# Substitutions in a minibinder against an actinomycete hydrolase

The target is an alpha/beta hydrolase family protein from Actinomycetes.

Target sequence: MADQNRFEADPARVAIVLPGAYYTPARPLLHFARAVLLARGWTVQEVWWEPRALSDRAAASGWVCDQAVAALDQEKAERLLLVGKSLGTFAAPVAVERNLPAIWLTPLCGERHVTGALTATTAPTLLVGGTGDPTWNGDLARSTKAQVLEIPGADHGLETKADPVNSADILREVVATVDGFVARL

Starting binder sequence: SKLEELFKGISTYEEFNANAEKVAAEAKKEGFTNEEAVDILAKYLKDYLDPGEADLAYLILDSYLDR

Predicted complex (target, then binder):
């Protein structure tokens, strides 16, 4: 049965998209990350989850890692990439364990398992966050080996709500940075 | 319920953030499961917060519910 959340390009390259709790793969950041990946020849597999499914977790980090592992274990591609947003960035330890490149949008820098992984990884990594996002820690991000895009004033959606035109400019900058990062993989 | 009344008085992310610990404490006091508390949050999120803010509200509430 065809998976509606899978977008085929080169079968040797698969990106797994891990969304937020409510920031779905259909939202602008992940929509355009998928578009960039497809244009660059990456097959994209999106993981979709329901907020209700998350309500029984004692450890959100473990649950997200299990979802990432399950998605990765279905792939035979020679090259794998993790793309995570917010809650989805709890998968950062999986990227370390499997030595995978990753794109972490609004990473949860207040979470020990996330920050430990960002510090430990040696695989190519992109971190994008806003100074208006309480989960973002720019000093931590800059202390890692990752490429860092820090956006003045952007919130957890990477938007400036009072200035939607500026939010569109931010989206363009994020998408261009994702494109450049993916091109160098 | 008292939990529902607390959410009814919260219409912005800033208001939610200022009250998150109280919301979680009330959920536990009234005997709501984590799932029930998140269901009430989902009603709130549908009407008041964009997805970026909703992700934050979820993470903050989940953190306090697990304490």
């Amino acid at each position: 049965m065809a998976d509606q959340n899978r977008f085929e390009a080169d079968p040797a390259r698969v990106a797994i998209v891990l969304p937020g709790a409510y920031y779905t793969p259909a939202r602008p950041l992940l929509h355009f990350a998928r578009a960039v990946l497809l244009a660059r020849g990456w097959t994209v597999q999106e993981v979709w989850w329901e907020p209700r499914a998350l309500s029984d977790r004692a450890a959100a980090s473990g649950w997200v890692c299990d979802q990432a592992v399950a998605a990765l274990d279905q792939e035979k591609a020679e090259r794998l990439l993790l793309v995570g947003k917010s809650l989805g960035t709890f998968a950062a330890p999986v990227a370390v364990e499997r030595n995978l490149p990753a794109i972490w949008l609004t990473p949860l820098c207040g979470e020990r398992h996330v920050t430990g992984a960002l510090t430990a990884t040696t695989a190519p990594t992109l971190l994008v966050g806003g100074t208006g996002d309480p989960t973002w820690n720019g000093d931590l991000a800059r202390s890692t080996k990752a490429q860092v895009l820090e956006i003045p004033g952007a919130d957890h959606g990477l938007e400036t709500k009072a200035d939607p035109v500026n939010s569109a400019d931010i989206l363009r900058e994020v998408v261009a940075t994702v494109d450049g990062f993916v091109a160098r993989l | 319920s008292k939990l529902e009344e607390l959410f009814k008085g919260i219409s912005t992310y800033e208001e939610f953030n200022a009250n998150a610990e109280k919301v979680a404490a009330e959920a536990k006091k009234e005997g709501f499961t984590n799932e029930e508390a998140v269901d009430i949050l989902a009603k709130y999120l549908k009407d008041y917060l964009d997805p970026g803010e909703a992700d934050l509200a979820y993470l903050i509430l989940d953190s306090y519910l697990d304490r």

All structures and changes in binding described here are predictions, not measurements.

## Design 1

Q: What does Ala54→Leu do in the binder's fourth helix?

A: Predicted binding is improved, and this design becomes the parent sequence. Both side chains lie against target Tyr22, but leucine probably covers the aromatic ring better. Nearby, binder Glu53 gains a salt bridge to target Lys161, while binder Asp50 stops packing against that lysine.

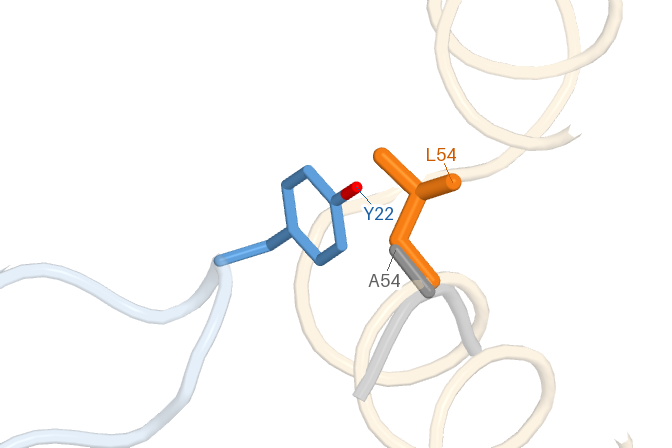
Ala54→Leu beside target Tyr22, with the old side chain gray, the new one orange and the target blue. Here and below, any dashes link polar atoms that lie close in one sampled model; only those that persist from model to model count as bonds in the text.

## Design 2

Q: How does the binder respond to Glu35→Asp/Asp66→Glu, in helices 3 and 4?

A: Predicted binding is essentially unchanged, so the parent sequence stays. The longer Glu66 reaches the backbone of target Asp56 and Arg57 with hydrogen bonds. The shorter Asp35 gives up a salt bridge to target Arg52 and bonds to the backbone of target Ala53. Gains and losses may cancel.

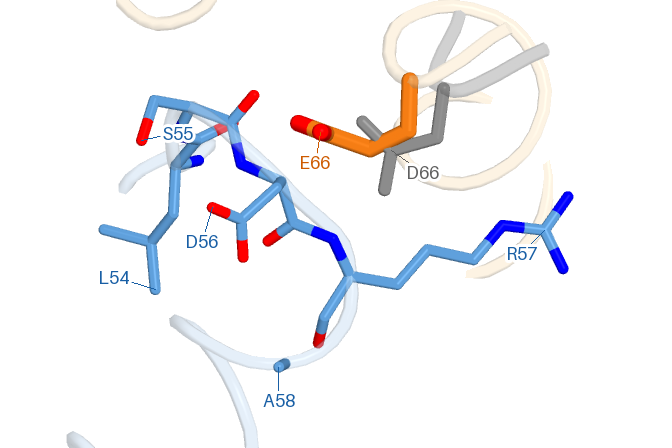
Asp66→Glu with target residues Leu54 through Ala58.

## Design 3

Q: What follows from Asn34→Leu/Glu53→Ser, in the same two helices?

A: Predicted binding is reduced. Binder position 34 only grazes target Ser55 either way, whereas serine cannot keep Glu53's salt bridge to target Lys161. That lost charge pair is a plausible cause, although binder Tyr58 also loses a hydrogen bond and neither substitution is tested alone.

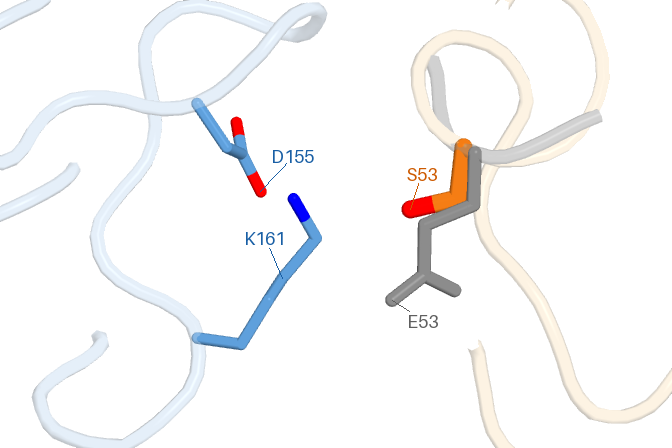
Glu53→Ser with target Asp155 and Lys161.

## Design 4

Q: How does the binder fare with Leu41→Met/Tyr58→Ile?

A: The pair improves predicted binding, and both enter the parent sequence. Position 41, in helix 3, has no lasting target contact before or after. In helix 4, Ile58 still meets target Tyr22 but drops the tyrosine's contacts with target Ala21 and Leu54.

Elsewhere, binder Pro51 gains contact with target Tyr22, binder Asn34 bonds to the backbone of target Ser55, and binder Asp39 loses its salt bridge to target Arg52. The binder may settle better around Tyr22, but the credit cannot be assigned to either substitution.

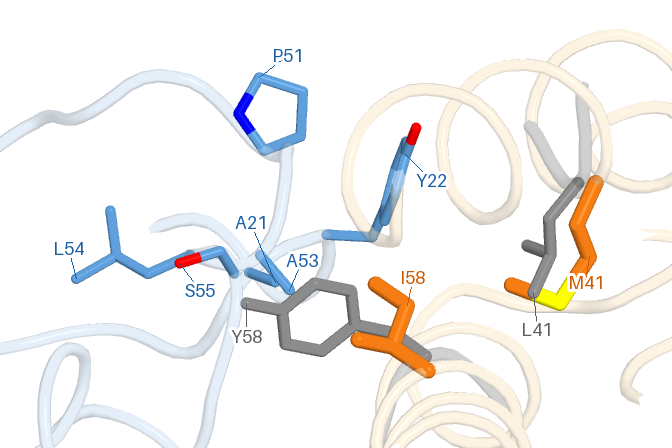
Leu41→Met/Tyr58→Ile with target residues including Ala21, Tyr22 and Leu54.

## Design 5

Q: What is the effect of Leu54→Lys/Asp55→Glu in binder helix 4?

A: Predicted binding is greatly reduced, and no reliable complex emerges. In the parent sequence, Leu54 rests on target Tyr22, and Asp55 hydrogen-bonds to the backbone of target Ala21, Tyr22 and Tyr23. Lysine puts charge into a hydrophobic contact, and glutamate may be too long for that loop; either could be responsible.

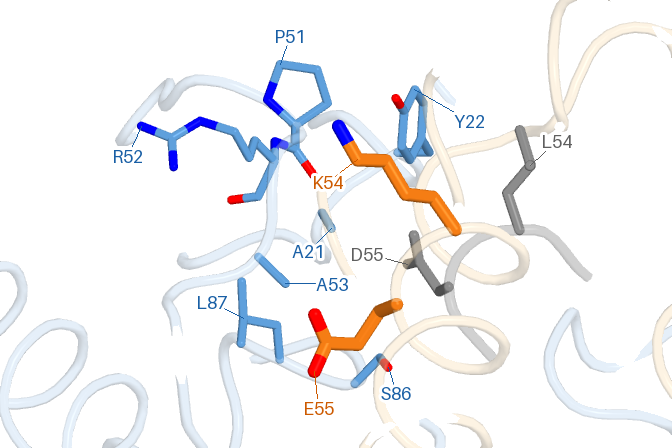
Leu54→Lys/Asp55→Glu laid onto the parent's pose, near target Ala21, Tyr22 and Ser86.

## Design 6

Q: What happens with Pro51→Ala, at the start of binder helix 4?

A: This leaves predicted binding about unchanged, and proline is retained. Alanine still touches target Tyr23 and Arg27, though no longer Tyr22, and binder Asn34 loses its hydrogen bond to target Ser55. A small side chain appears sufficient here.

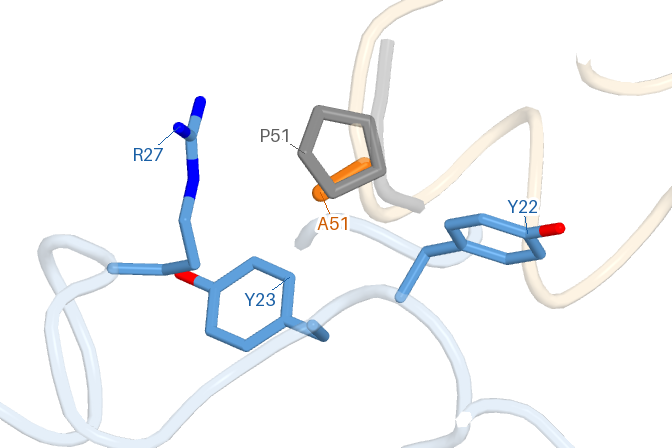
Pro51→Ala with target Tyr22, Tyr23 and Arg27.

## Design 7

Q: How does Leu56→Lys/Asp66→Tyr, in binder helix 4, compare with the parent sequence?

A: Predicted binding is sharply reduced, and the binder cannot be placed with confidence. Its Leu56 ordinarily sits against target Pro134 and His156, while its Asp66 only brushes target Ser55 and Arg57. Putting a charge in the leucine's place seems the likelier problem, though the pair leaves this open.

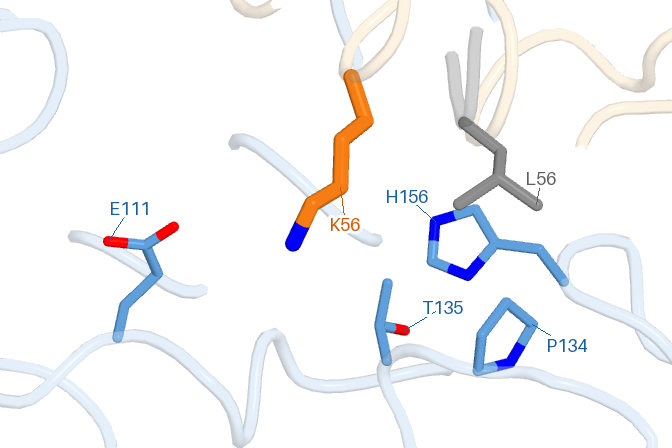
Leu56→Lys with target Glu111, Pro134, Thr135 and His156.

## Design 8

Q: What comes of Asp50→Gln/Asp55→Trp in the binder?

A: Predicted binding is reduced, and the binder adopts a different pose. In the loop before helix 4, Gln50 loses the aspartate's salt bridge to target Lys161. Trp55 lies against target Ala21, Leu54, Leu87 and Phe90, without the aspartate's backbone hydrogen bonds. The added hydrophobic contact apparently does not repay these polar losses.

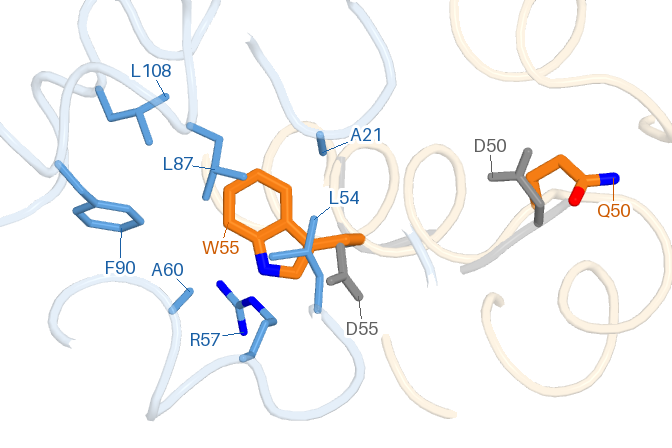
Asp50→Gln/Asp55→Trp, with the old binder laid onto the new pose, near target Ala21, Leu54, Leu87 and Phe90.

## Design 9

Q: What does shortening two binder side chains, Glu35→Asp/Leu56→Val, do?

A: It reduces predicted binding. Position 35 remains at the fringe of the interface. Val56 still meets target Pro134 and His156, but binder Glu53 no longer packs against target Lys161. Valine may fill the site less well, and it suits helices less than leucine does, though its effect is not isolated.

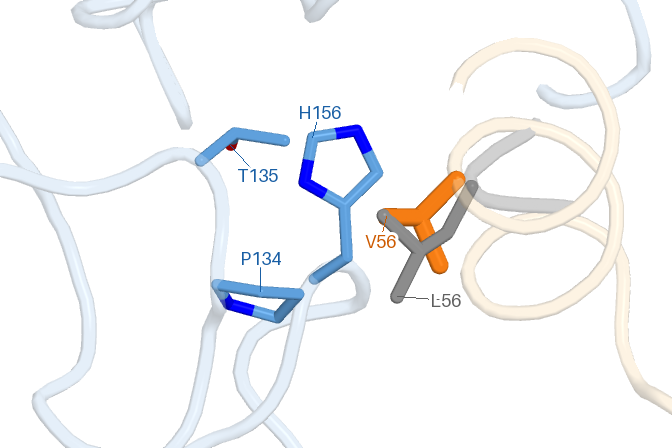
Leu56→Val with target Pro134, Thr135 and His156.

## Design 10

Q: How does the binder respond to Leu54→Trp alone?

A: Predicted binding is greatly reduced. Tryptophan keeps the contact with target Tyr22, but binder Ala42, in helix 3, loses its own contact with that residue. The bulky indole may crowd a space that accommodates leucine, so fit seems to matter more than hydrophobic area.

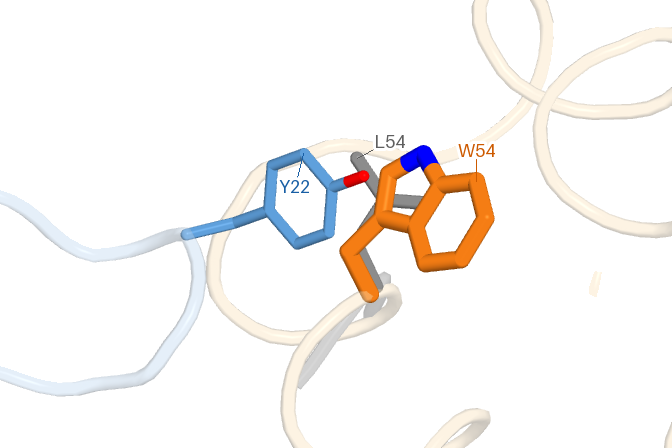
Leu54→Trp with target Tyr22.

## Design 11

Q: What results from two aromatic substitutions in the binder, Asp50→Tyr/Leu56→Phe?

A: They reduce predicted binding severely, leaving no dependable model of the complex. Tyrosine cannot reproduce Asp50's salt bridge to target Lys161, and phenylalanine may be too large for leucine's place against target Pro134 and His156. Both explanations rest only on the parent's contacts.

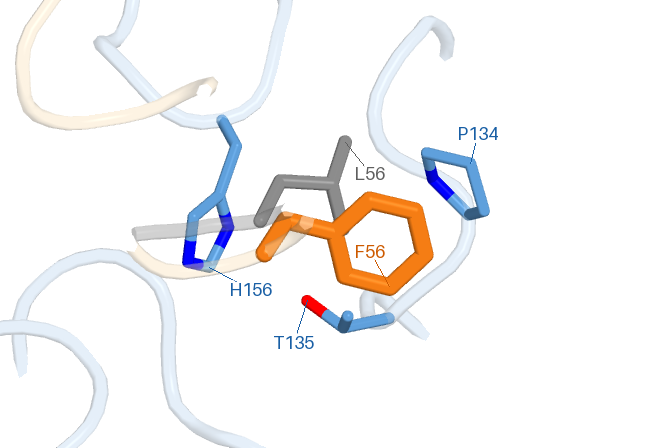
Leu56→Phe with target Pro134, Thr135 and His156.

## Design 12

Q: What is the effect of Val23→Ile/Asp62→Gln, in binder helices 2 and 4?

A: Predicted binding is improved, and the parent sequence takes both substitutions. Position 23 has no consistent target contact with either residue. Asp62 only skims the target from Leu54 to Arg57, whereas Gln62 hydrogen-bonds to the backbone of target Leu54. Glutamine's longer reach and ability to donate a hydrogen bond may explain the gain, although Ile23 could contribute within the binder.

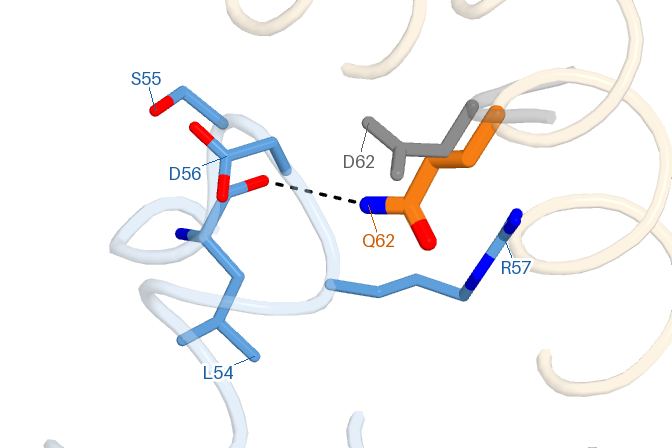
Asp62→Gln with target Leu54, Ser55, Asp56 and Arg57.

## Design 13

Q: How does the binder fare with Pro51→Ile/Leu54→Ile?

A: Predicted binding is strongly reduced. Both isoleucines keep their predecessors' target partners, but neighboring contacts shift. Binder Asp50 loses its salt bridge to target Lys161, and binder Asp55 trades packing against target Ala21 and Tyr22 for contacts with Ser86 and His156. Side chains that branch next to the backbone may disturb how this end of the helix sits.

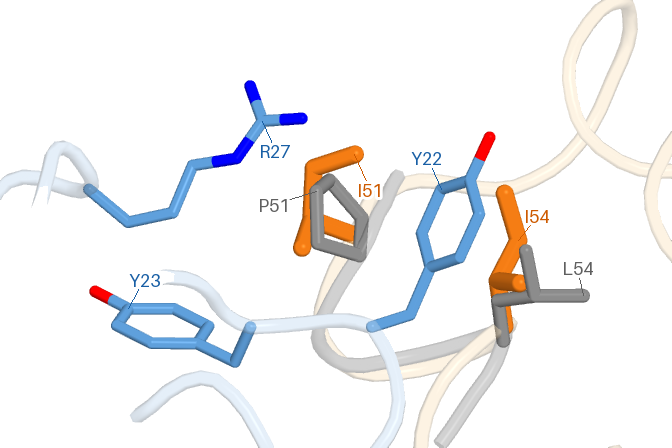
Pro51→Ile/Leu54→Ile with target Tyr22, Tyr23 and Arg27.

## Design 14

Q: What follows from Glu35→Trp/Leu54→Met in the binder?

A: The result is reduced predicted binding. Trp35 keeps contact with target Ser55 and adds Arg52, while Met54 stays against target Tyr22. These contacts do not explain the decline.

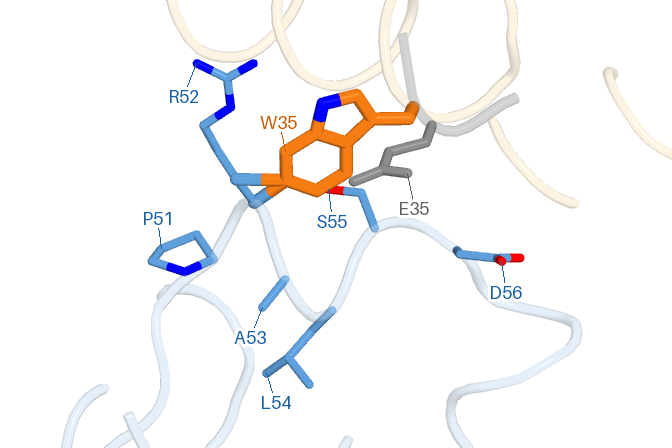
Glu35→Trp with target residues Pro51 through Asp56.

## Design 15

Q: What does Leu56→Thr do to the binder on its own?

A: It greatly reduces predicted binding. Threonine still touches target Pro134 and His156, but binder Glu53 loses its salt bridge to target Lys161. A short, polar side chain probably covers those two rings poorly. Together with the lysine, valine and phenylalanine designs, this suggests a preference for both leucine's shape and its hydrophobicity.

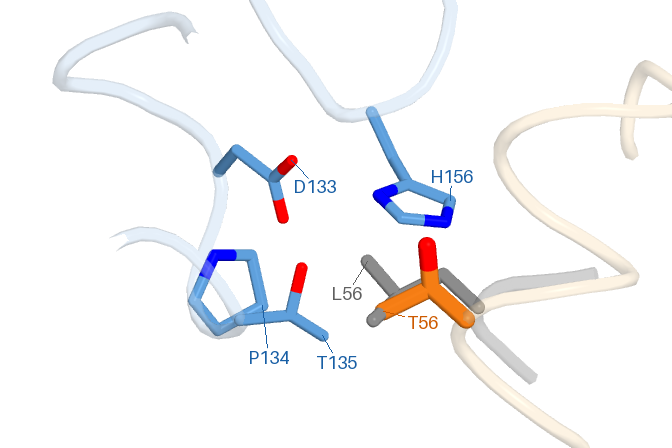
Leu56→Thr with target Asp133, Pro134, Thr135 and His156.

## Design 16

Q: How does a binder carrying Pro51→Val compare with the parent sequence?

A: Its predicted binding is reduced. Valine retains contact with target Tyr22, Tyr23 and Arg27, yet the adjacent binder Asp50 loses its salt bridge to target Lys161, as in design 13. Since alanine is tolerated, branching seems a likelier cause than removal of the proline ring.

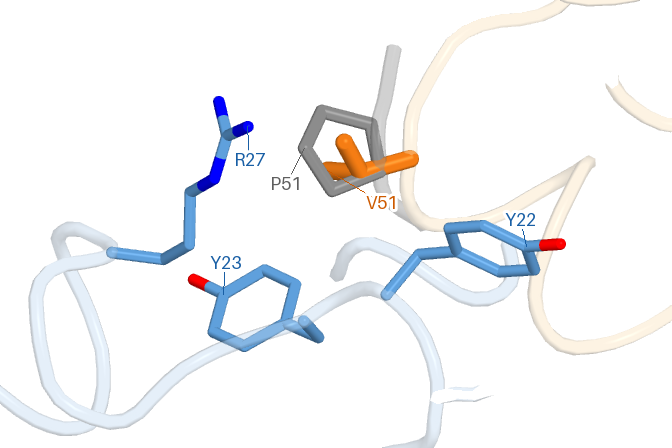
Pro51→Val with target Tyr22, Tyr23 and Arg27.

## Design 17

Q: What happens with Ala42→Lys/Pro51→Phe, in binder helices 3 and 4?

A: Predicted binding is greatly reduced, with no trustworthy placement of the binder. Both original residues are compact and touch target Tyr22, with the proline also meeting Tyr23 and Arg27. Either larger replacement could obstruct the approach to this loop.

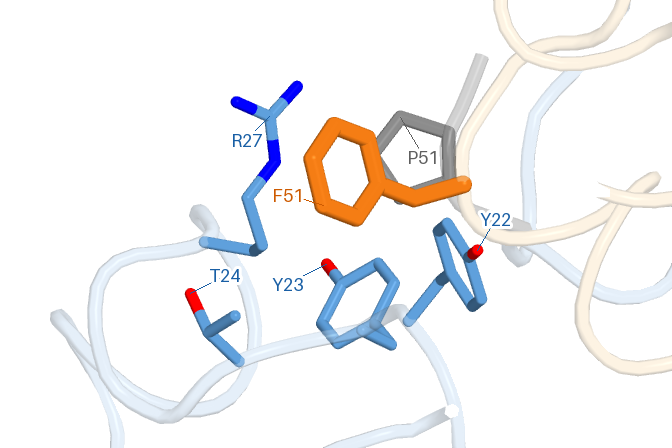
Pro51→Phe with target Tyr22, Tyr23, Thr24 and Arg27.

## What the target wants from a binder

Design 12 is the best overall, with predicted binding greatly improved over the start. It carries Val23→Ile/Leu41→Met/Ala54→Leu/Tyr58→Ile/Asp62→Gln.

Final binder sequence: SKLEELFKGISTYEEFNANAEKIAAEAKKEGFTNEEAVDIMAKYLKDYLDPGELDLAILILQSYLDR

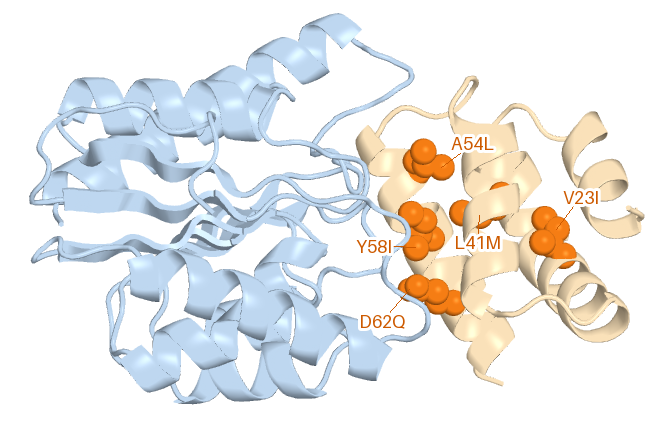
The final complex, with the target pale blue, the binder pale orange and side chains that differ from the start as orange spheres.

The predictions favor a close hydrophobic fit around target Tyr22, supplied by binder Ala42, Pro51, Leu54 and Ile58. Leucine at 54 is the only gain shown by a single substitution, and position 51 accepts proline or alanine. Binder Leu56 covers a second patch at target Pro134 and His156, while the untested Leu59 meets target Leu108.

The favored polar contacts are binder Asp55 with the backbone of target Ala21 through Tyr23, binder Gln62 with the backbone of target Leu54, and binder Asp50 and Glu53 with target Lys161. Support for these comes largely from paired substitutions.

In the binder, the predictions most clearly disfavor valine at 51, tryptophan at 54 and threonine at 56. Less directly, they argue against bulk at 42 or 51, charge at 54 or 56, and replacing Asp55 or the acids facing target Lys161.